# Minibinder design against a Virgisporangium sulfate transporter

The target was a sulfate transporter from Virgisporangium, possibly a single domain of it.

Target sequence: MKALQSTVDGELTIVTVAAQNQRLQALLTGDAAVSVDLSGVTEVDTAGLQVLLLAVREAERVGVPLQFHSPSAPVRAVLDLTGLTDEVCSPEMSQA

Starting minibinder (86 residues): MDFREALEEYRDKAISLRRNGYSKEEATEILFSGIHKYIQEALQDLLDAIEEAEETGDFEEAERKREELQDMLEATLDVLEEINNV

Here is the predicted structure of the unmutated complex.
Amino acid sequence: MKALQSTVDGELTIVTVAAQNQRLQALLTGDAAVSVDLSGVTEVDTAGLQVLLLAVREAERVGVPLQFHSPSAPVRAVLDLTGLTDEVCSPEMSQA
Amino acid sequence: MDFREALEEYRDKAISLRRNGYSKEEATEILFSGIHKYIQEALQDLLDAIEEAEETGDFEEAERKREELQDMLEATLDVLEEINNV
């Protein structure tokens, strides 16, 4: 039982971003590695993308391993358009 | 309002809240509904421009806009991270 498992479901947009950010940031305050499933995300905009990126940077800052995985089609589309797929949804860190 | 001016205003207000005793969670929540929305609308406009450039086959323009979006995202993230460290 070494990693927290969580999900992001529903909209990850400017409408929901404050709540979604608060939830994600709270996961990073503990000692456990964090794994977050994105398959339930139904809509994402740049605010939602920023929440994901902020979580990645905070995890790096505090030393908590964080993985986002299973991006839904909307999440994949935004990550593809922005060129940030690997920054957010790192495949298994085979090269590390 | 210019994106960088909005970001500076965001930064200054957020730092003030943190220094006046609000937690980073409280400061972020207070700001996400106002100035942060403006910042994200500017970022969304860039995302839309990337998509349009790709749809029209202007891939050089799409890449320039992608780099611009990534730079603006980075600047915004730097401010958010600074707020967390006050």

All structures and binding outcomes described here are computational predictions, and none comes from an experiment.

## Round 1: T76I + L77D

The binder mutations T76I + L77D were predicted to impair binding severely relative to the starting design, which served as the initial reference. Both positions lie in binder helix 3, where T76 had rested against target Q50 and L77 against target Q50, L53, L54 and R57. The variant could not be placed reliably on the target. A charged aspartate beside two target leucines was a likely cause, since burying a carboxylate is costly, but its effect could not be separated from that of T76I. Neither mutation was kept.

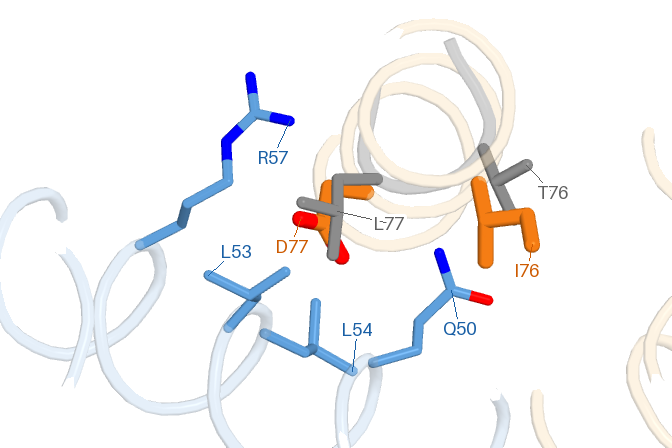
L77D and T76I laid onto the earlier design's pose near target Q50, L53, L54 and R57, with old side chains in gray, new ones in orange and target residues in blue. These views use one predicted model apiece and draw its polar contacts as dashes; the text follows the consensus of the predictions, so the two can differ.

## Round 2: L77Y

L77Y alone made a far poorer predicted binder than the reference. Again no dependable binding mode emerged. Tyrosine offers plenty of nonpolar surface, but its rigid ring is larger than leucine and ends in a hydroxyl. The site by target L53 and L54 therefore seemed to need a particular size and shape as well as hydrophobicity. Leucine stayed.

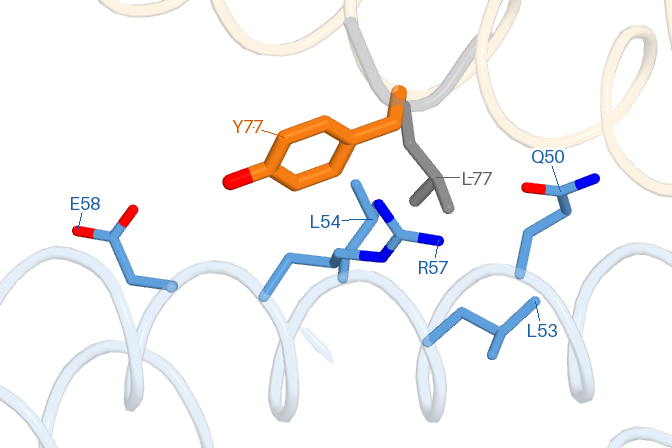
L77Y with target Q50, L53, L54, R57 and E58.

## Round 3: E29K + N84K

With E29K + N84K, predicted affinity decreased sharply. Binder N84, near the end of helix 3, had formed a hydrogen bond with target E58, whereas the lysine found no lasting partner. In helix 2, E29 had made no consistent contact, but K29 reached target G83. The binder shifted on the target, so that its Q40 lost contact with target I14 and a backbone hydrogen bond to target T46, and its L47 also left T46.

The new contact apparently did not compensate for this displacement, though which lysine caused the shift was unclear. Both were discarded.

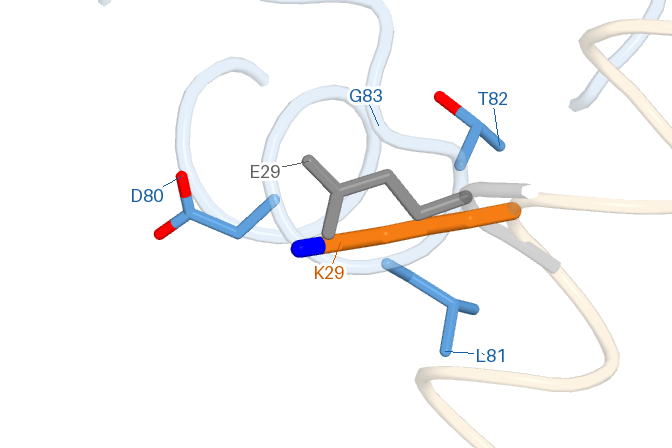
E29K near target L81, T82 and G83, with the old binder laid onto the new pose.

## Round 4: Q40H + I50V

The predicted effect of Q40H + I50V, both in binder helix 2, was positive. Q40 had lain against target I14 and A47 and formed hydrogen bonds with target T46 and Q50. H40 retained only I14 among these partners, but also contacted and hydrogen-bonded to D45 in a target loop. Binder I50 had only grazed target L81, while the smaller V50 settled against it. Elsewhere, the backbone of binder L73 gained a hydrogen bond to target Q50, and binder L69 and Q70 lost contact with target T82 and L84, respectively.

Histidine can donate a hydrogen bond to a carboxylate, and valine may have allowed a closer fit, but neither was tested alone. The double mutant became the reference.

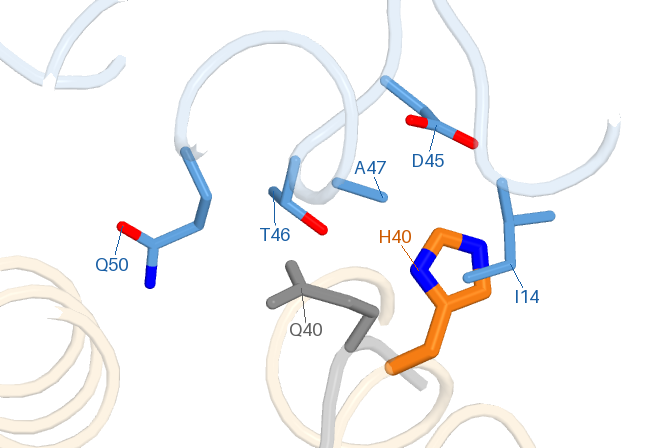
Q40H with target I14, D45, T46, A47 and Q50.

## Round 5: F32Y

F32Y left predicted affinity about the same as that of the reference. In binder helix 2, F32 had contacted target V17, N21 and V51, and the tyrosine lay against target I14 instead. Binder L80 gained contact with target Q50, while binder E74 lost its salt bridge to target R57. This largely nonpolar region appeared to accommodate either aromatic ring, with no net benefit from the hydroxyl. Phenylalanine was retained.

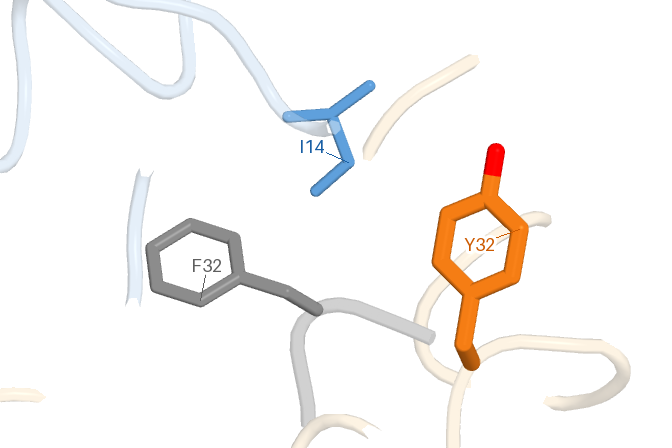
F32Y beside target I14, with the old binder laid onto the new pose.

## Round 6: E81R

E81R was predicted to destabilize the complex. The glutamate in binder helix 3 had lain along target R57 and formed a salt bridge with it. Arginine instead put a positive charge close to both R57 and R61 of the target, and this exchange of attraction for repulsion probably explained the decline.

Contacts also changed along helix 2. Binder F32 traded target N21 for I14 and A47, binder H36 reached target D45, and binder H40 no longer rested against I14 or D45. The mutation was dropped.

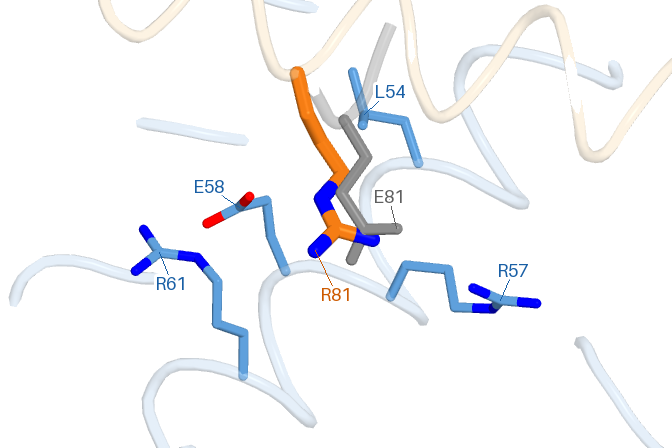
E81R with target L54, R57, E58 and R61.

## Round 7: E54R + N84Q

E54R + N84Q gave a better predicted binder. In the reference, binder N84 made only marginal contact with target Q25, L54 and E58. Glutamine, one methylene longer, fitted against Q25 and L54. In binder helix 2, E54 had just brushed target L81, and the arginine replacing it had no persistent partner. Binder E25 also gained contact with target A18, binder F32 moved from target N21 to I14 and A47, and binder H40 drew away from target I14 and D45.

The added reach of a neutral amide was a plausible source of the gain, although a contribution from E54R could not be excluded. Both mutations entered the new reference.

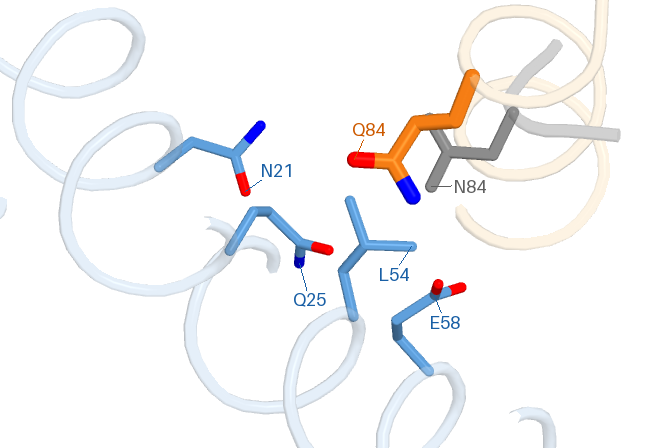
N84Q with target N21, Q25, L54 and E58.

## Round 8: L77V + E81K

L77V + E81K had a strongly negative predicted effect. Binder L77 had spanned target L53, L54 and R57, whereas the shorter valine touched Q50 and L54 and did not reach L53 or R57. Binder K81 gave up the glutamate's salt bridge and side-chain contact with R57, and only skimmed target E58. Binder E25 lost contact with target Q22, and the backbone hydrogen bond from binder L73 to target Q50 disappeared.

Both an underfilled hydrophobic site and a reversed charge could have contributed, in unknown proportions. The reference was unchanged.

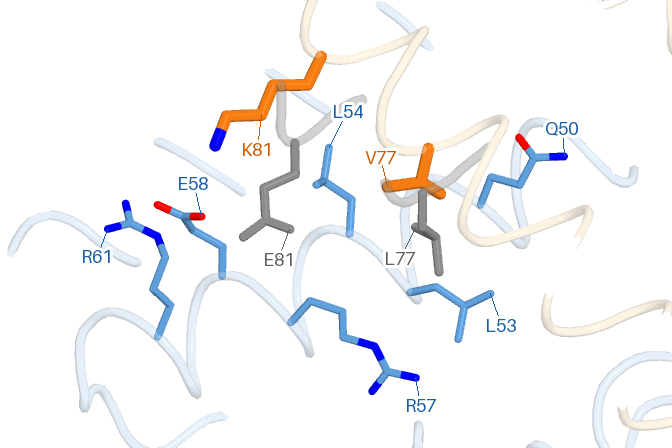
L77V and E81K with target Q50, L53, L54, R57, E58 and R61.

## Round 9: H40K + E81N

Predicted affinity decreased with H40K + E81N. By this stage binder H40 made only slight contact with target T46, and the lysine did the same. The clearer change was at binder position 81, where asparagine lost the interaction with target R57 and merely approached L54, E58 and R61. Binder T76 gained a hydrogen bond to target Q50.

Asparagine was probably too short to engage R57 as glutamate had, though H40K may have shared in the loss. Neither was carried forward.

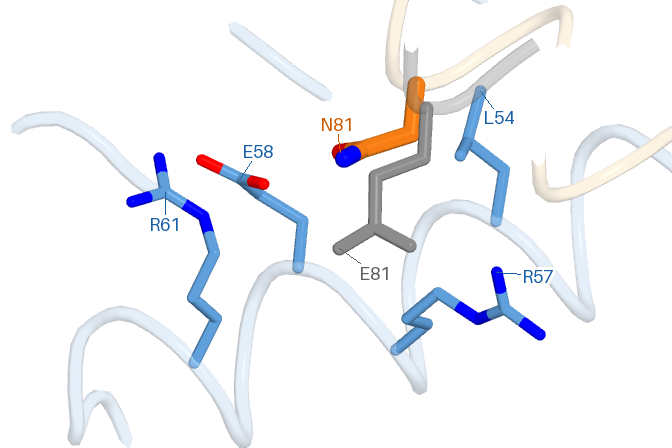
E81N with target L54, R57, E58 and R61.

## Round 10: L77P

L77P was predicted to destabilize the complex greatly. No trustworthy placement of the binder was obtained. Proline lacks the reach with which leucine had covered target L53, L54 and R57, and it has no backbone NH for a helical hydrogen bond. It may thus have both emptied the site and distorted binder helix 3. It was not adopted.

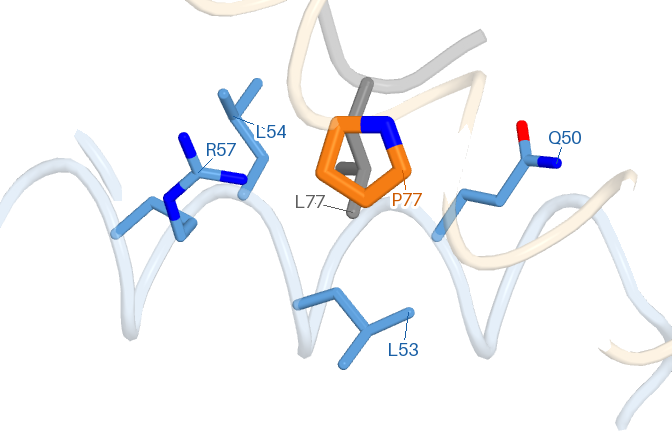
L77P with target Q50, L53, L54 and R57.

## Round 11: E25M

The predicted effect of E25M was neutral. Binder E25, in helix 2, had rested against target A18 and Q22. Methionine preserved those contacts and added target A19. Neither the extra nonpolar contact nor the removal of the charge brought a clear benefit, so glutamate remained.

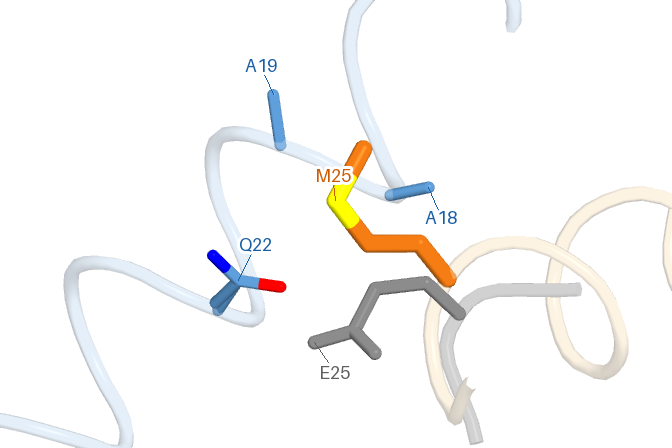
E25M with target A18, A19 and Q22.

## Round 12: E25A

E25A was neither a better nor a poorer predicted binder than the reference. Alanine lost the glutamate's contact with target Q22 and hardly reached target A18. Together with the methionine result, this suggested that binder position 25 contributed little despite touching the target. The reference again kept E25.

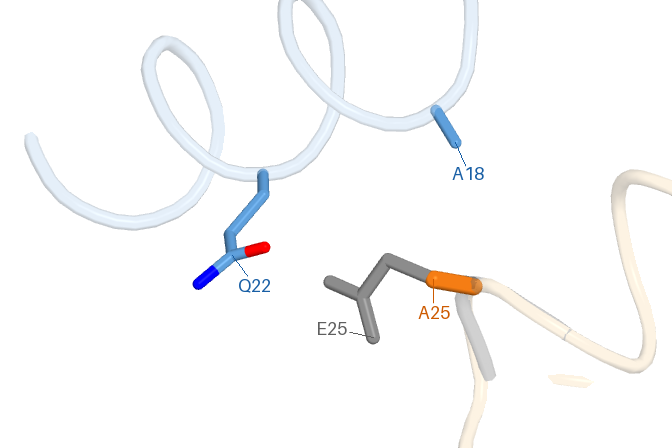
E25A with target A18 and Q22.

## Round 13: I39L

I39L was predicted to improve binding. Both isoleucine and leucine at this position in binder helix 2 lay against target T46, so the contacts did not explain the gain. Leucine branches farther from the backbone and generally favors helices more, which might have helped the local fit or the helix itself. This variant became the reference.

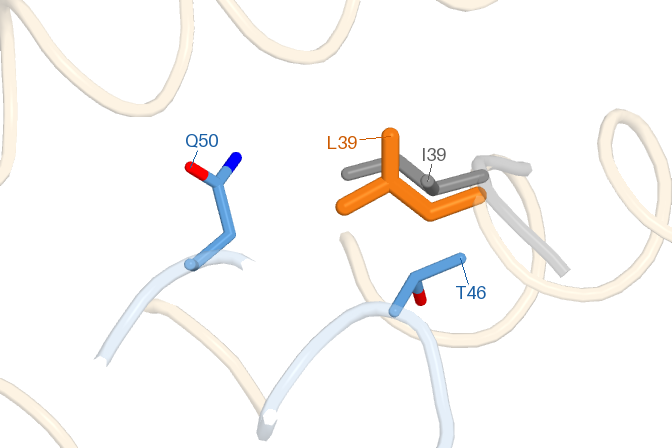
I39L with target T46 and Q50.

## Round 14: N85R

With N85R, predicted affinity was essentially unchanged. Binder N85, at the end of helix 3, had been only loosely in touch with target R61, and the arginine brought a like charge close to that residue. Unlike E81R, this mutation broke no salt bridge, and a side chain near the terminus may have had room to ease the repulsion. It was not kept.

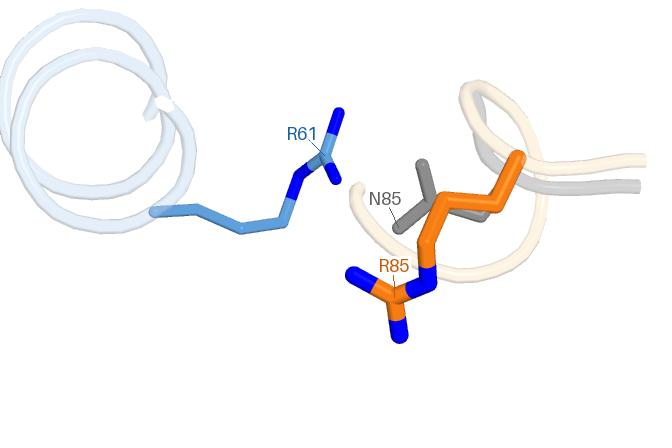
N85R beside target R61.

## Round 15: L39K + L47D

L39K + L47D, both in binder helix 2, was predicted neither to improve nor to impair binding appreciably. K39 maintained the leucine's contact with target T46 and added a hydrogen bond to target Q50. D47 stayed against target L81, as L47 had. Binder L43 gained contact with target V78, and binder L73 with target L53.

Lysine's unbranched hydrocarbon stem could plausibly stand in for leucine while its amine reached a polar partner. Aspartate is a less natural neighbor for a target leucine, so a gain and a loss may have canceled, but the pair did not establish this. Both binder leucines were retained.

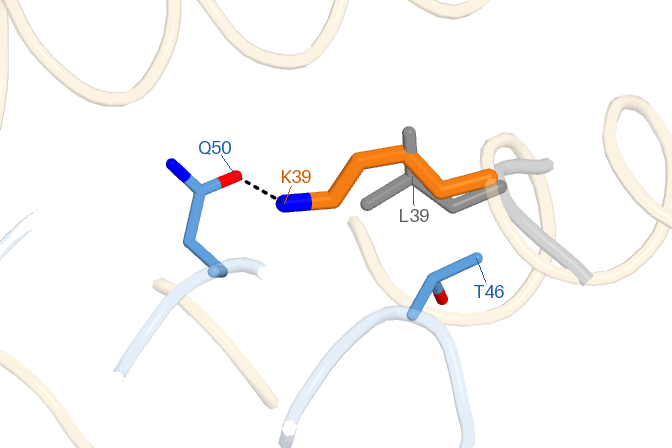
L39K with target T46 and Q50.

## Round 16: Q44E + E81Q

Q44E + E81Q produced a comparable predicted binder to the reference. Neither residue at position 44 of binder helix 2 held a regular contact with the target. Binder Q81 still lay along target R57, with a hydrogen bond replacing the salt bridge, and binder N85 gained a hydrogen bond to target R61.

Glutamine matches glutamate in length and can accept a hydrogen bond from arginine. This suggested that a negative charge was dispensable if the side chain still engaged R57, although Q44E accompanied the change. The reference stood.

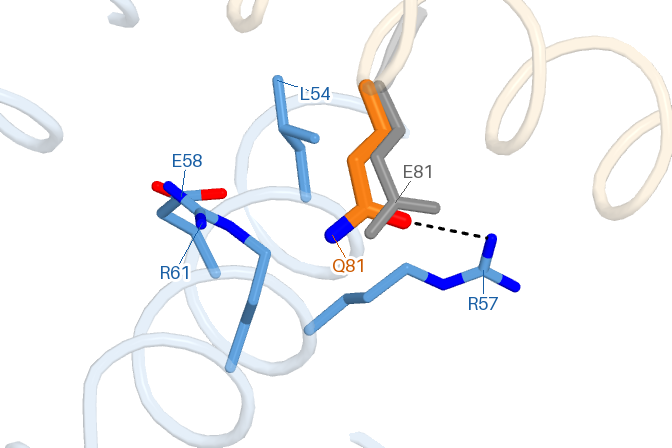
E81Q with target L54, R57, E58 and R61.

## Round 17: T76V + L77Q

T76V + L77Q caused a large decrease in predicted affinity. Binder T76 had contacted target Q50, and binder L77 target L53, L54 and R57, but the variant had no reliably defined position on the target. Valine resembles threonine in shape, while glutamine introduced a polar amide beside the target's leucines. L77Q was the likelier cause given the other results at that position, though it was not isolated. Both mutations were rejected.

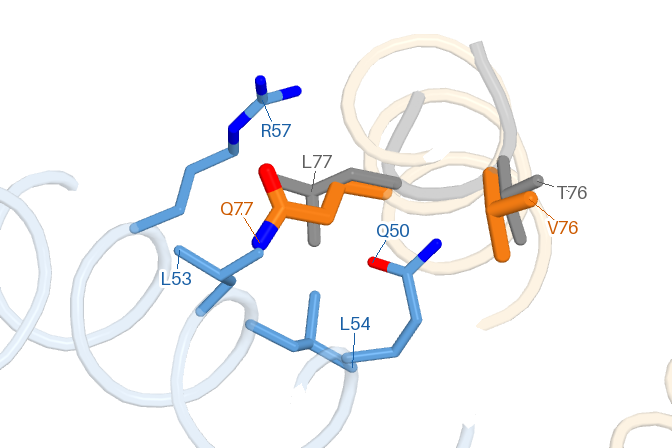
L77Q and T76V laid onto the earlier design's pose near target Q50, L53, L54 and R57.

## Final design

The best design was the reference from round 13, carrying I39L + Q40H + I50V + E54R + N84Q. It was a far better predicted binder than the starting design, and its interface was modelled with confidence.

Final sequence: MDFREALEEYRDKAISLRRNGYSKEEATEILFSGIHKYLHEALQDLLDAVEEARETGDFEEAERKREELQDMLEATLDVLEEIQNV

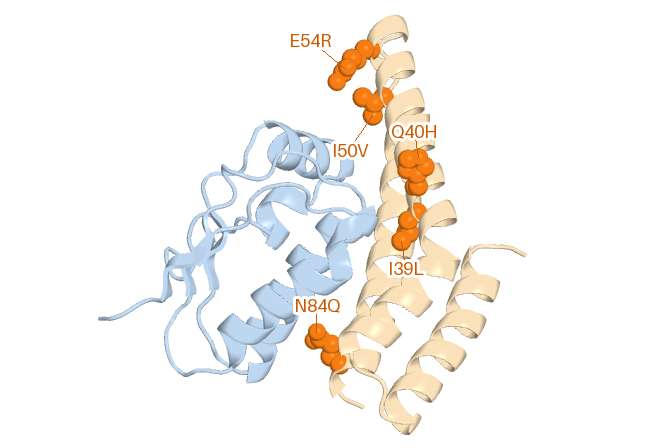
The whole final complex, with the target in pale blue, the binder in pale orange and the side chains that differ from the start as orange spheres.

## What the target wants from a binder

The predictions favored leucine at binder position 77, against target L53, L54 and R57. Every variant that replaced it was a much poorer predicted binder, whether the substitute was smaller, aromatic, polar, charged or proline, although only tyrosine and proline were tested alone. Binder L73, T76 and L80 flanked it along target Q50 and L54.

Target R57 formed salt bridges with binder E74, D78 and E81. At position 81, the predictions favored a side chain long enough to reach R57 and able to accept its hydrogen bonds, with glutamate retained and glutamine apparently tolerated. At binder position 84 they favored glutamine, introduced alongside E54R, which in the final model hydrogen-bonded to target N21 and Q25 and lay against target L54.

Helix 2 supplied a mostly nonpolar surface. An aromatic residue at binder position 32 covered the region around target I14, and leucine was preferred to isoleucine at position 39, beside target T46. Binder L43, L46, L47 and V50 surrounded target L81, while binder R66 and Q70 from helix 3 hydrogen-bonded to the backbone of target L81 and T82. Binder positions 25 and 85 were permissive, and H40 made no firm contact in the final model.

Overall, the predictions argued against replacing binder L77, against arginine, lysine or the short asparagine at position 81, and against the E29K + N84K pair that displaced the binder.